# Designing a nanobody against dephospho-CoA kinase

The target is dephospho-CoA kinase from an Actinomycetota bacterium.

Target sequence: MILVGLTGGIGSGKSTVSRLLHERGCAIIDGDQIARDLQVPHGPAIPALAARFPDAVHDGVLDRQKLAQTVFTNPDELAALNGIMLPLINEGIMAQIADHAQGNGLVVLDMPLLAEFPRRDLSGIVVVDIDPEIAVVRLVSQRGMNEDDVRARMSKQATREKRLAIADRVITNDGSFEDLVRQVDECVVWAKGLPKAGPRAGEPVRS

Starting nanobody, numbered sequentially along the chain: QVQLQESGGGLVQPGGSLRLSCAASGTTIRYNAIGWYRQAPGKERELVASINFIDLIYYAESVEGRFTISRDNVKNTLYLQMNSLKPEDTAMYYCRDPLTDSWGQGTQVTVSS

Structure prediction before any mutation:
């Protein structure tokens, strides 16, 4: 398995790149989807949640409002929830990594905060980057965000610099969609030449 | 180290709207239950709204239906959209990581005619 981390900043188009990679036969590991799948009726998290929060689980179905009322008003209950869910999400990520470990496939770990919370022994890191001015225009026009608020967030240039510093490959989303597609195609070719991921690949650097 | 920075406060008339932002570093909003708290003059701090990594959402009864919490996991930023503001919503608003007991500096919201 070749295991590639994928990250990018606000307005970068990382989700578009992830979709394009998936269309090109890459397996995508999505931590947000794993978290949702754990909590479905009768899902893998339900037994532990029922044991710890019996009033919030009814017939294998999580009562999300009851759970929220319980945990957000009591720090000890919040810590108990995190102690159940965070290990299960990490186990889900590691299980999907393990499912691909014996193959020759290209696997993408889609992690928005990879620079801040690194993972062990990745084959490489792809950063989706965008000119900050272009990102501002897109966020203001497409998401209705306040320009001064967006610029205040983006004045933290260290975050973009930190992402670029860890990048083995950069995909630039400053241009046309066709240019983005070309860069994704080139990224797939480049990634196939990367070393196979190590035996601890994808483990959090901080537990 | 956890660092939290609030912005978006100001002076508005009753019935007005504001949107607060909390930029986080040294922690991930995706995995932590960073929430909005407020402290009115002469009162204790109270939890206003919180969202966690499995999309559980809490609102204080006094703000339910008027305030909306959201997050941007890519920017590691928490938002509070405050609609139909009342004079009793006047307070210093803070974001806080309850697991590390880390607080931002706060942003003032003043609702008066």
């Amino acid at each position: 398995m070749i295991l590639v981390g994928l990250t990018g900043g606000i307005g970068s188009g990382k989700s578009t790149v992830s979709r394009l990679l998936h269309e090109r036969g890459c397996a995508i590991i999505d931590g947000d989807q794993i978290a949702r799948d754990l909590q479905v009726p009768h899902g893998p998290a339900i037994p532990a949640l029922a044991a710890r929060f019996p009033d919030a689980v009814h017939d294998g179905v999580l009562d999300r409002q009851k759970l929220a009322q319980t945990v957000f008003t009591n720090p000890d209950e919040l810590a108990a929830l995190n102690g159940i869910m965070l290990p299960l999400i990490n186990e889900g990520i590691m299980a999907q990594i393990a499912d691909h470990a014996q193959g020759n496939g290209l696997v993408v770990l889609d992690m928005p905060l990879l620079a801040e919370f690194p993972r062990r022994d990745l084959s490489g890191i792809v950063v989706v980057d965008i000119d900050p001015e272009i990102a501002v225009v897109r966020l203001v026009s497409q998401r209705g965000m306040n320009e001064d608020d967006v610029r205040a967030r983006m004045s933290k240039q260290a975050t973009r610099e930190k992402r670029l510093a860890i990048a083995d490959r950069v995909i630039t989303n400053d241009g046309s969609f066709e240019d983005l597609v070309r860069q994704v195609d080139e990224c797939v070719v480049w990634a196939k030449g990367l070393p196979k991921a190590g035996p601890r690949a994808g483990e959090p650097v901080r537990s | 180290q956890v660092q939290l920075q609030e912005s978006g406060g100001g002076l508005v008339q009753p019935g007005g709207s504001l949107r607060l932002s909390c930029a986080a570093s040294g922690t991930t909003i995706r995995y932590n239950a960073i929430g909005w708290y407020r402290q009115a003059p002469g009162k204790e701090r109270e939890l206003v709204a919180s969202i966690n990594f499995i999309d559980l959402i809490y609102y204080a009864e006094s703000v339910e239906g008027r305030f909306t919490i959201s997050r941007d996991n890519v920017k590691n930023t928490l938002y509070l959209q405050m609609n139909s503001l009342k004079p009793e919503d006047t307070a210093m608003y803070y974001c806080r990581d309850p697991l590390t007991d880390s607080w931002g500096q706060g942003t003032q919201v003043t609702v008066s005619s």

All structures and outcomes here are computed predictions, and none has been tested in the lab.

## 1. L56I

Changing Leu56 in the nanobody's CDR2 to isoleucine is computed to be unfavorable. The mutation moves the side chain's branch closer to the backbone, but neither design has a reliable position on the target, so contacts cannot explain the result. The starting design remains the baseline.

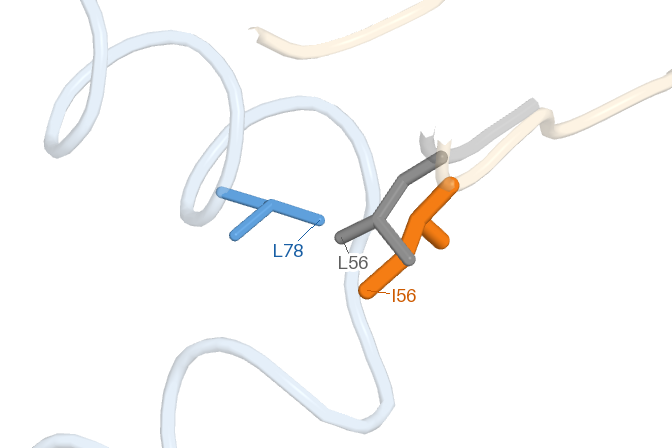
L56I near target Leu78, with the old binder laid onto the new pose (old side chain gray, new one orange, target residues blue). Each close-up shows one of several predicted models, with close polar atoms joined by dashes; the description keeps to bonds found in a majority of the models.

## 2. D55E and L56V

Together, the CDR2 mutations D55E and L56V are predicted to weaken binding. One lengthens an acidic side chain and the other shortens a hydrophobic one. The binding mode is still uncertain, so the cause is unclear, and neither is kept.

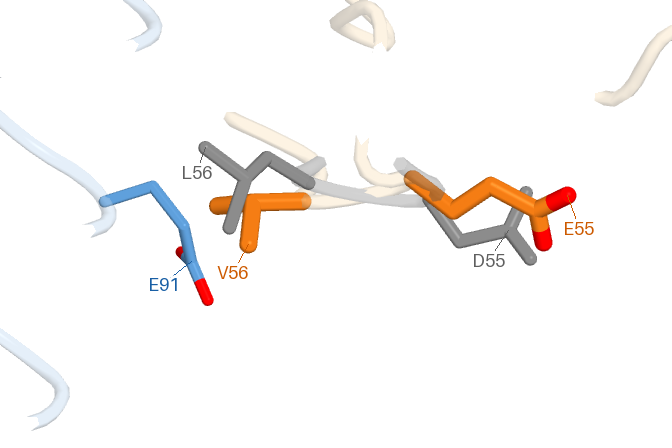
D55E and L56V with target Glu91, the old binder superimposed on the new pose.

## 3. S50A and I54L

With S50A and I54L, both in CDR2, predicted affinity increases sharply. The nanobody now takes up a well-defined position. Its Ala50 rests against target Phe72, while its Leu54 lies against the target's helical residues Leu81 and Met85 and makes a backbone hydrogen bond to target Arg64.

Removing a hydroxyl beside an aromatic ring and reshaping an aliphatic side chain both plausibly suit this hydrophobic surface, though the variant cannot separate their effects. It becomes the baseline.

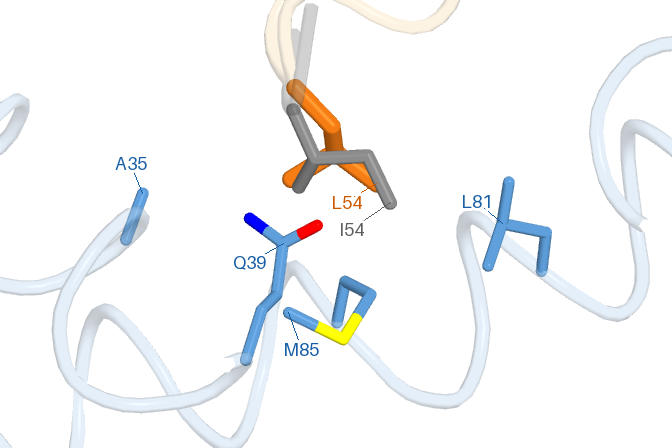
I54L among target Ala35, Gln39, Leu81 and Met85.

## 4. Y31F and N52R

Combining Y31F in CDR1 with N52R in CDR2 is predicted to be strongly deleterious. In the baseline, binder Tyr31 sits against the target loop residues Pro112 and Leu113, and binder Asn52 touches target Phe72. The variant can no longer be placed reliably. The missing hydroxyl, the bulky new cation or both could be responsible.

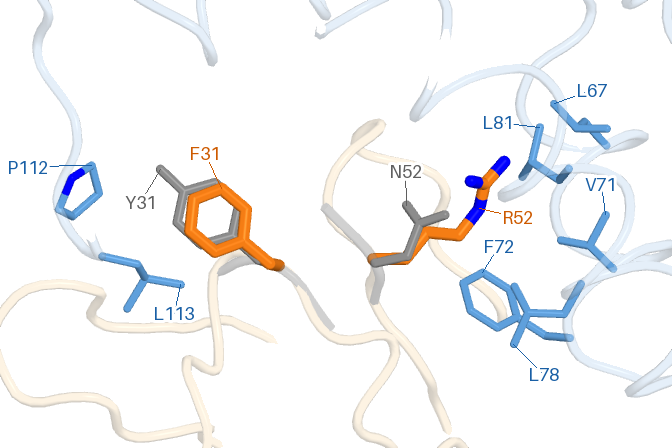
Y31F and N52R laid onto the baseline pose, with target residues including Phe72, Leu78, Pro112 and Leu113.

## 5. N32T and L99N

The modelled interface improves with N32T in CDR1 and L99N in CDR3. Neither position makes a consistent target contact before or after, although binder Gln3 now reaches target Lys156. An indirect effect on loop shape is possible, but the contacts do not establish it. Both mutations join the baseline.

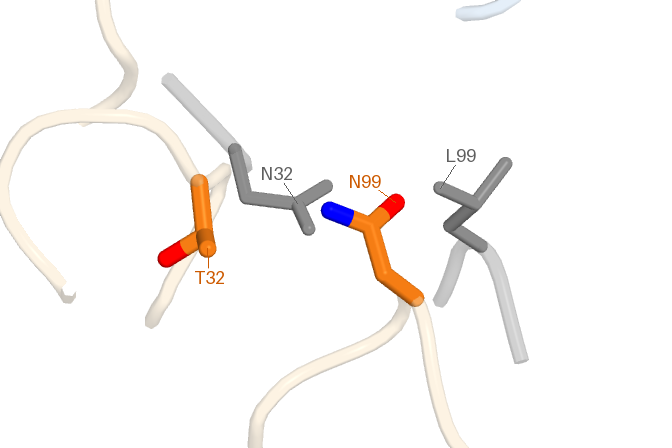
N32T and L99N, with no target residue near enough to draw.

## 6. Y31E and L56N

Y31E in CDR1 plus L56N in CDR2 is computed to be highly unfavorable. Binder Tyr31 in the current baseline lies against target Asp32, Pro112 and Leu113 and hydrogen-bonds to that aspartate. Binder Leu56 nestles among target Arg64, Leu67 and Phe72.

The variant has no dependable binding mode, and either mutation could explain that: glutamate would bring negative charge toward an aspartate, and asparagine would put a polar amide in a largely greasy site.

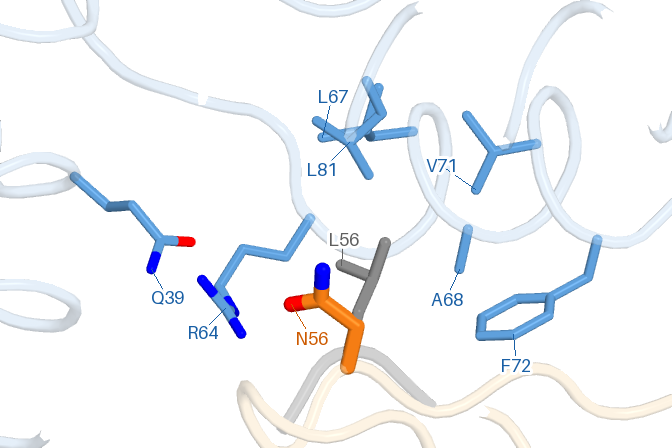
L56N overlaid on the baseline pose, near target residues including Arg64, Leu67 and Phe72.

## 7. Y59S

The CDR2 mutation Y59S is predicted to be neutral. Binder Tyr59 only grazes target Gln69, and serine makes no lasting contact, so the ring appears to contribute little. Binder Gln3, Lys75 and Thr77 also lose their respective contacts with target Lys156, Arg143 and Arg153, at no evident net cost. The baseline keeps tyrosine.

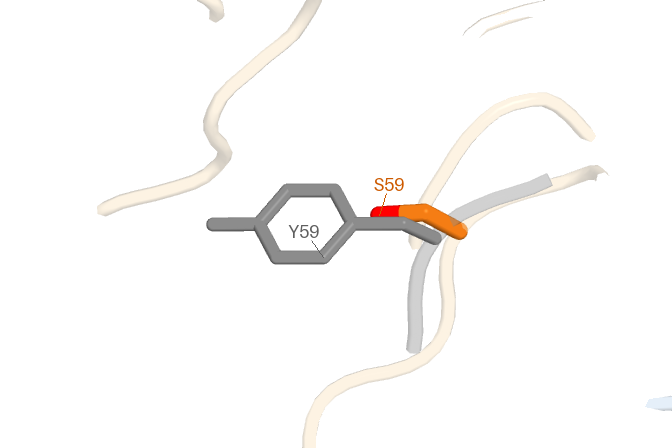
Y59S, with no target residue within drawing distance.

## 8. A50S

Restoring the original CDR2 serine through A50S is predicted to weaken binding greatly. Both side chains touch target Phe72. Elsewhere, binder Ala33 and Phe53 gain contacts with target Phe72 and Ile89, respectively, while binder Tyr31 stops packing against target Asp32 and binder Gln3 and Thr77 lose contacts.

This single mutation shows that Ala50 matters in its own right. A likely reason is that burying a hydroxyl against a phenyl ring strips it of water without providing a good hydrogen-bond partner.

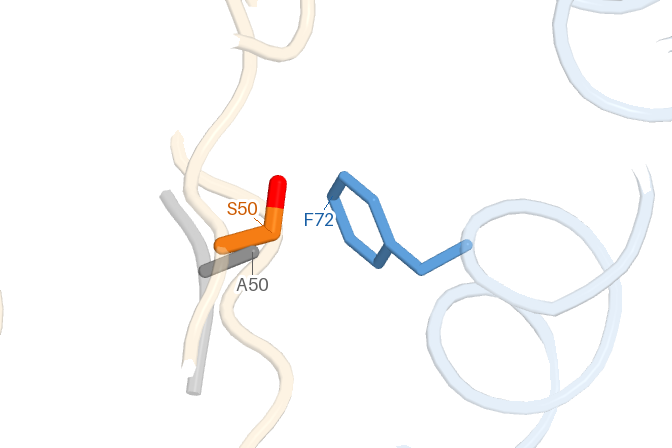
A50S beside target Phe72.

## 9. A50P and I51M

With A50P and I51M in CDR2, the modelled interface deteriorates markedly. Binder position 50 still meets target Phe72 and position 51 still just brushes it, so the contacts do not account for the drop. Proline may strain the backbone, but methionine could also contribute.

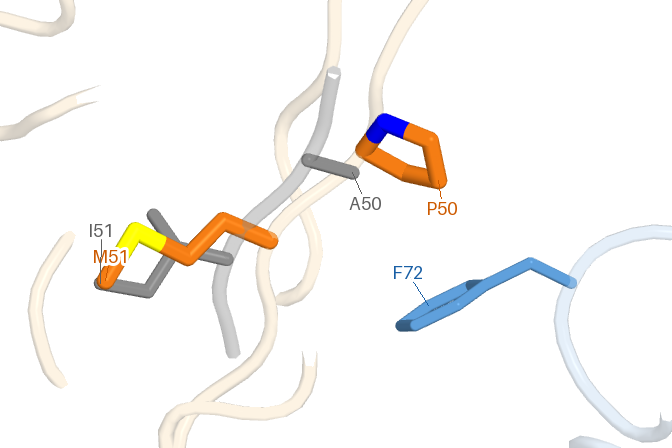
A50P and I51M next to target Phe72.

## 10. T28S and L56R

Predicted affinity decreases steeply with T28S in CDR1 and L56R in CDR2. The nanobody docks differently: where its Leu56 met target Arg64, Leu67 and Phe72, its Arg56 touches target Pro44 and forms a salt bridge with target Glu91. Binder position 28 loses its faint contact with target Ile10 and Leu113.

Arginine probably fits poorly in a hydrophobic site flanked by another arginine. A new salt bridge is therefore no guarantee of progress.

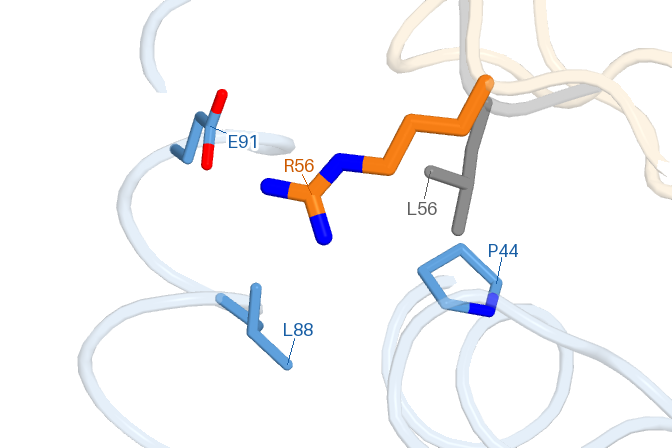
L56R with target Pro44, Leu88 and Glu91, the old binder laid onto the new pose.

## 11. T28I and D55V

The pair T28I in CDR1 and D55V in CDR2 is predicted to be severely deleterious. Binder Thr28 has only marginal contacts, whereas binder Asp55 makes a backbone hydrogen bond to target Arg64. The variant lacks a trustworthy pose. Beta-branched valine might disfavor the turn that presents this bond, although its effect cannot be separated from that of isoleucine.

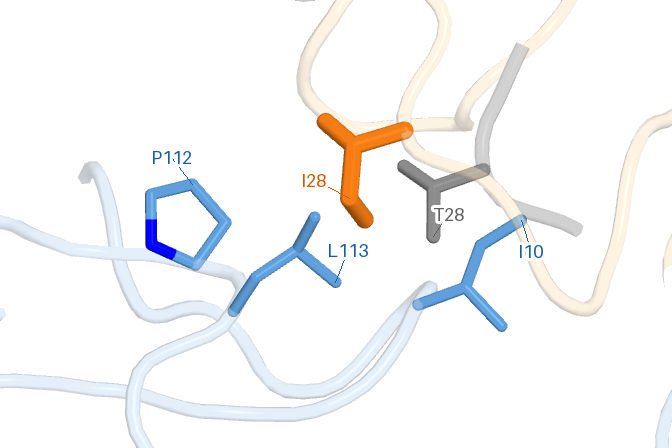
T28I with target Ile10, Pro112 and Leu113.

## 12. N52R

On its own, N52R in CDR2 is computed to be very unfavorable. Binder Asn52 fits against target Phe72, and with arginine the docking becomes uncertain. The site probably cannot accommodate a long, charged side chain. N52R may thus have been enough to cause the drop in variant 4, leaving the effect of Y31F unknown.

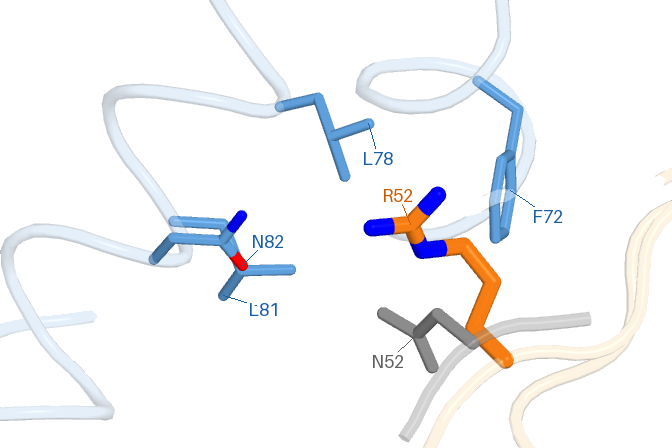
N52R placed on the baseline pose, with target Phe72, Leu78, Leu81 and Asn82.

## 13. R30G and Y58F

R30G in CDR1 with Y58F in CDR2 is predicted to weaken binding substantially. Glycine removes a positive charge close to target Arg36, which might seem helpful. However, binder Tyr31 loses its hydrogen bond and packing with target Asp32, and binder Asn76 leaves target Ile10. Binder Phe58 retains the tyrosine's contacts with target Gln69, Phe72 and Thr73 but loses Ala68, while binder Phe53 gains target Ile89.

Glycine may loosen CDR1, or the Tyr58 hydroxyl may matter.

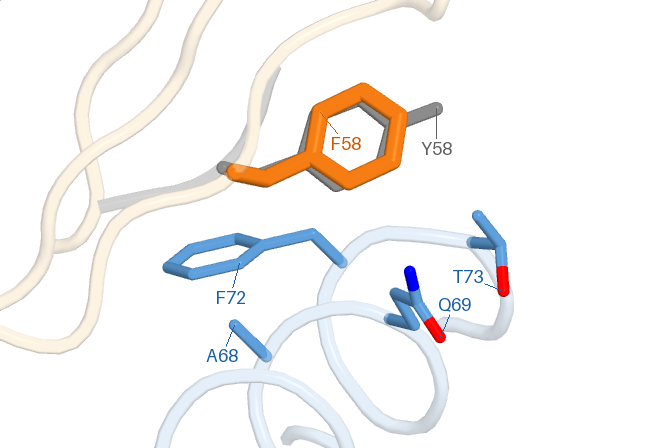
Y58F against target Ala68, Gln69, Phe72 and Thr73.

## 14. Y31M and Y58R

Predicted affinity decreases dramatically with Y31M in CDR1 and Y58R in CDR2. One lost tyrosine faced target Asp32, Pro112 and Leu113, and the other lay along the target helix from Ala68 to Thr73. No clear binding mode survives. Flexible chains are probably poor substitutes for these flat rings, though the damage cannot be assigned to either site.

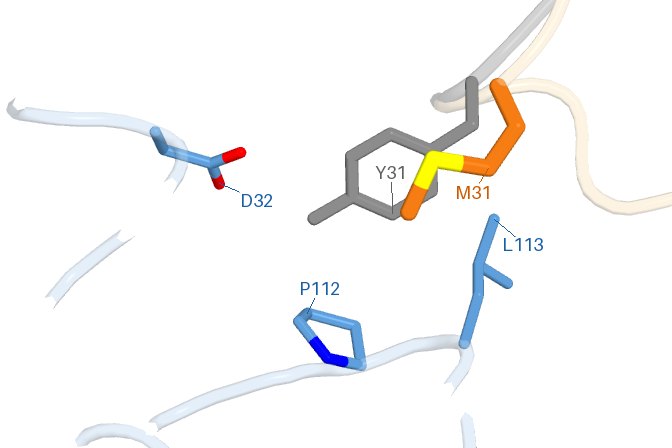
Y31M superimposed on the baseline pose, with target Asp32, Pro112 and Leu113.

## 15. G26V and T28G

The modelled interface deteriorates sharply with G26V and T28G in CDR1. Binder position 26 trades a glancing contact with target Lys156 for packing against target Gly9 and Ile10. Binder position 28 loses its light contacts, and its neighbor Thr27 reaches target Leu113.

As in variant 13, the like-charge pairing of binder Arg30 with target Arg36 disappears, but so does binder Tyr31's hold on target Asp32. Relocating a glycine may reshape the loop at that interaction's expense.

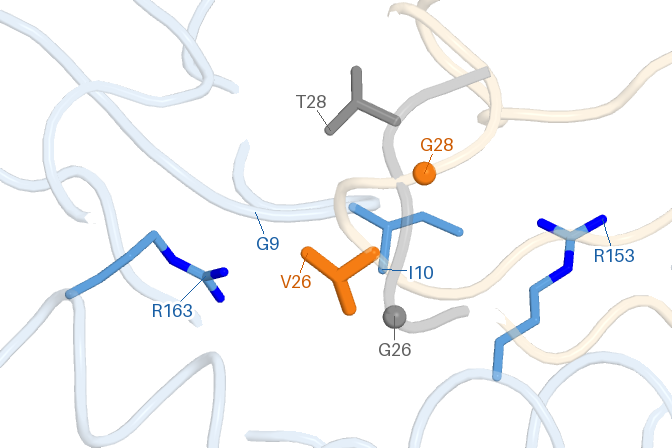
G26V and T28G with target Gly9, Ile10, Arg153 and Arg163, the old binder overlaid on the new pose.

## 16. F53E and L56R

Introducing F53E and L56R into CDR2 is computed to be strongly unfavorable. Binder Phe53 normally covers target Leu86, and binder Leu56 sits by target Arg64, Leu67 and Phe72. With both replaced, the nanobody has no convincing placement, probably because charges are costly to bury against these mostly nonpolar surfaces.

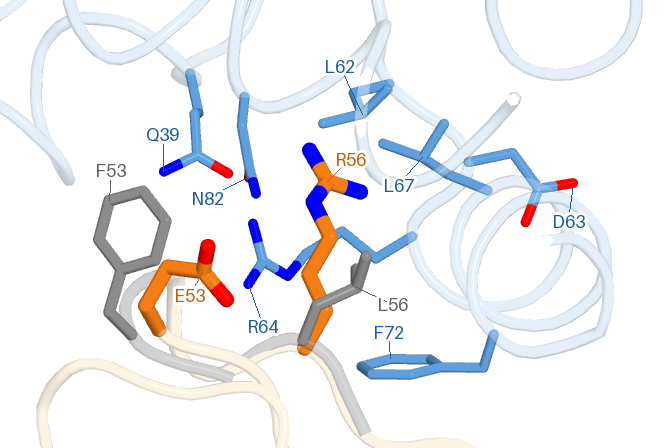
F53E and L56R laid onto the baseline pose, with target residues including Arg64, Leu67, Phe72 and Asn82.

## 17. P98M

P98M in CDR3 is predicted to strengthen binding. Binder Pro98 makes no persistent target contact, whereas methionine reaches target Phe72 and Leu78. Its long, nonpolar side chain plausibly extends the hydrophobic interface formed by CDR2, and removing proline may also free the backbone.

Binder Asn73 and Val74 gain contacts with target Ile10, while binder Gln3, Glu64 and Lys75 lose theirs with target Lys156, Gln65 and Arg143, respectively. The mutation is kept.

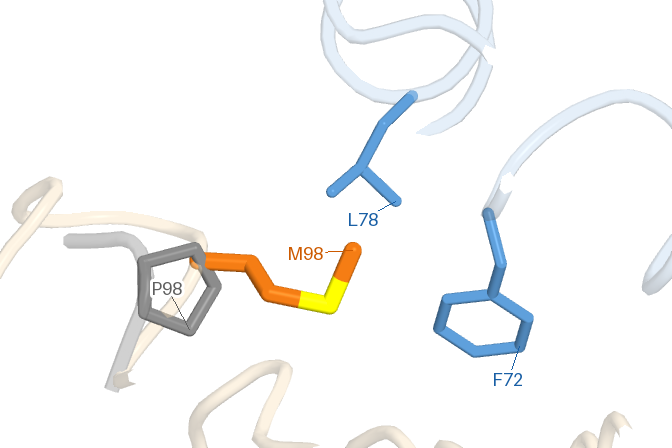
P98M beside target Phe72 and Leu78.

## What this target wants from a binder

The best design is variant 17, carrying N32T, S50A, I54L, P98M and L99N. It has a confidently modelled interface and is predicted to bind far better than the starting nanobody.

Final sequence: QVQLQESGGGLVQPGGSLRLSCAASGTTIRYTAIGWYRQAPGKERELVAAINFLDLIYYAESVEGRFTISRDNVKNTLYLQMNSLKPEDTAMYYCRDMNTDSWGQGTQVTVSS

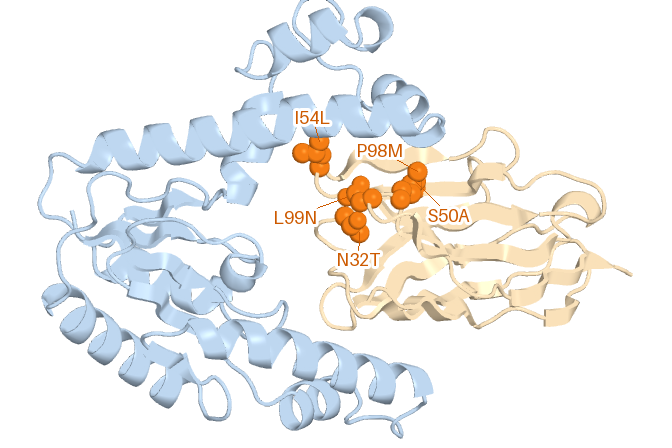
The final complex, with the target pale blue, the binder pale orange and side chains that differ from the start as orange spheres.

The predictions favor close, mostly nonpolar packing around target Phe72, which is surrounded by binder Leu47, Ala50, Asn52, Leu56, Tyr58 and Met98. Single mutations give the clearest preferences: small, nonpolar alanine over serine at 50, compact asparagine over arginine at 52, and far-reaching methionine over proline at 98.

Paired mutations suggest, less directly, keeping the binder's hydrophobic Phe53, Leu54 and Leu56 and its aromatic Tyr31 and Tyr58. The favored loop shapes let the backbone at binder positions 54 and 55 hydrogen-bond to target Arg64, and let binder Tyr31 engage target Asp32, which in the final model also forms a salt bridge with binder Arg30. The nanobody's framework adds contacts around target Ile10 through Asn73 and Val74, though these were never varied.

The predictions disfavor polar or charged replacements on the hydrophobic face of CDR2, as well as CDR1 changes that pull binder Tyr31 away from target Asp32, even when they offer a new contact or remove an apparent repulsion.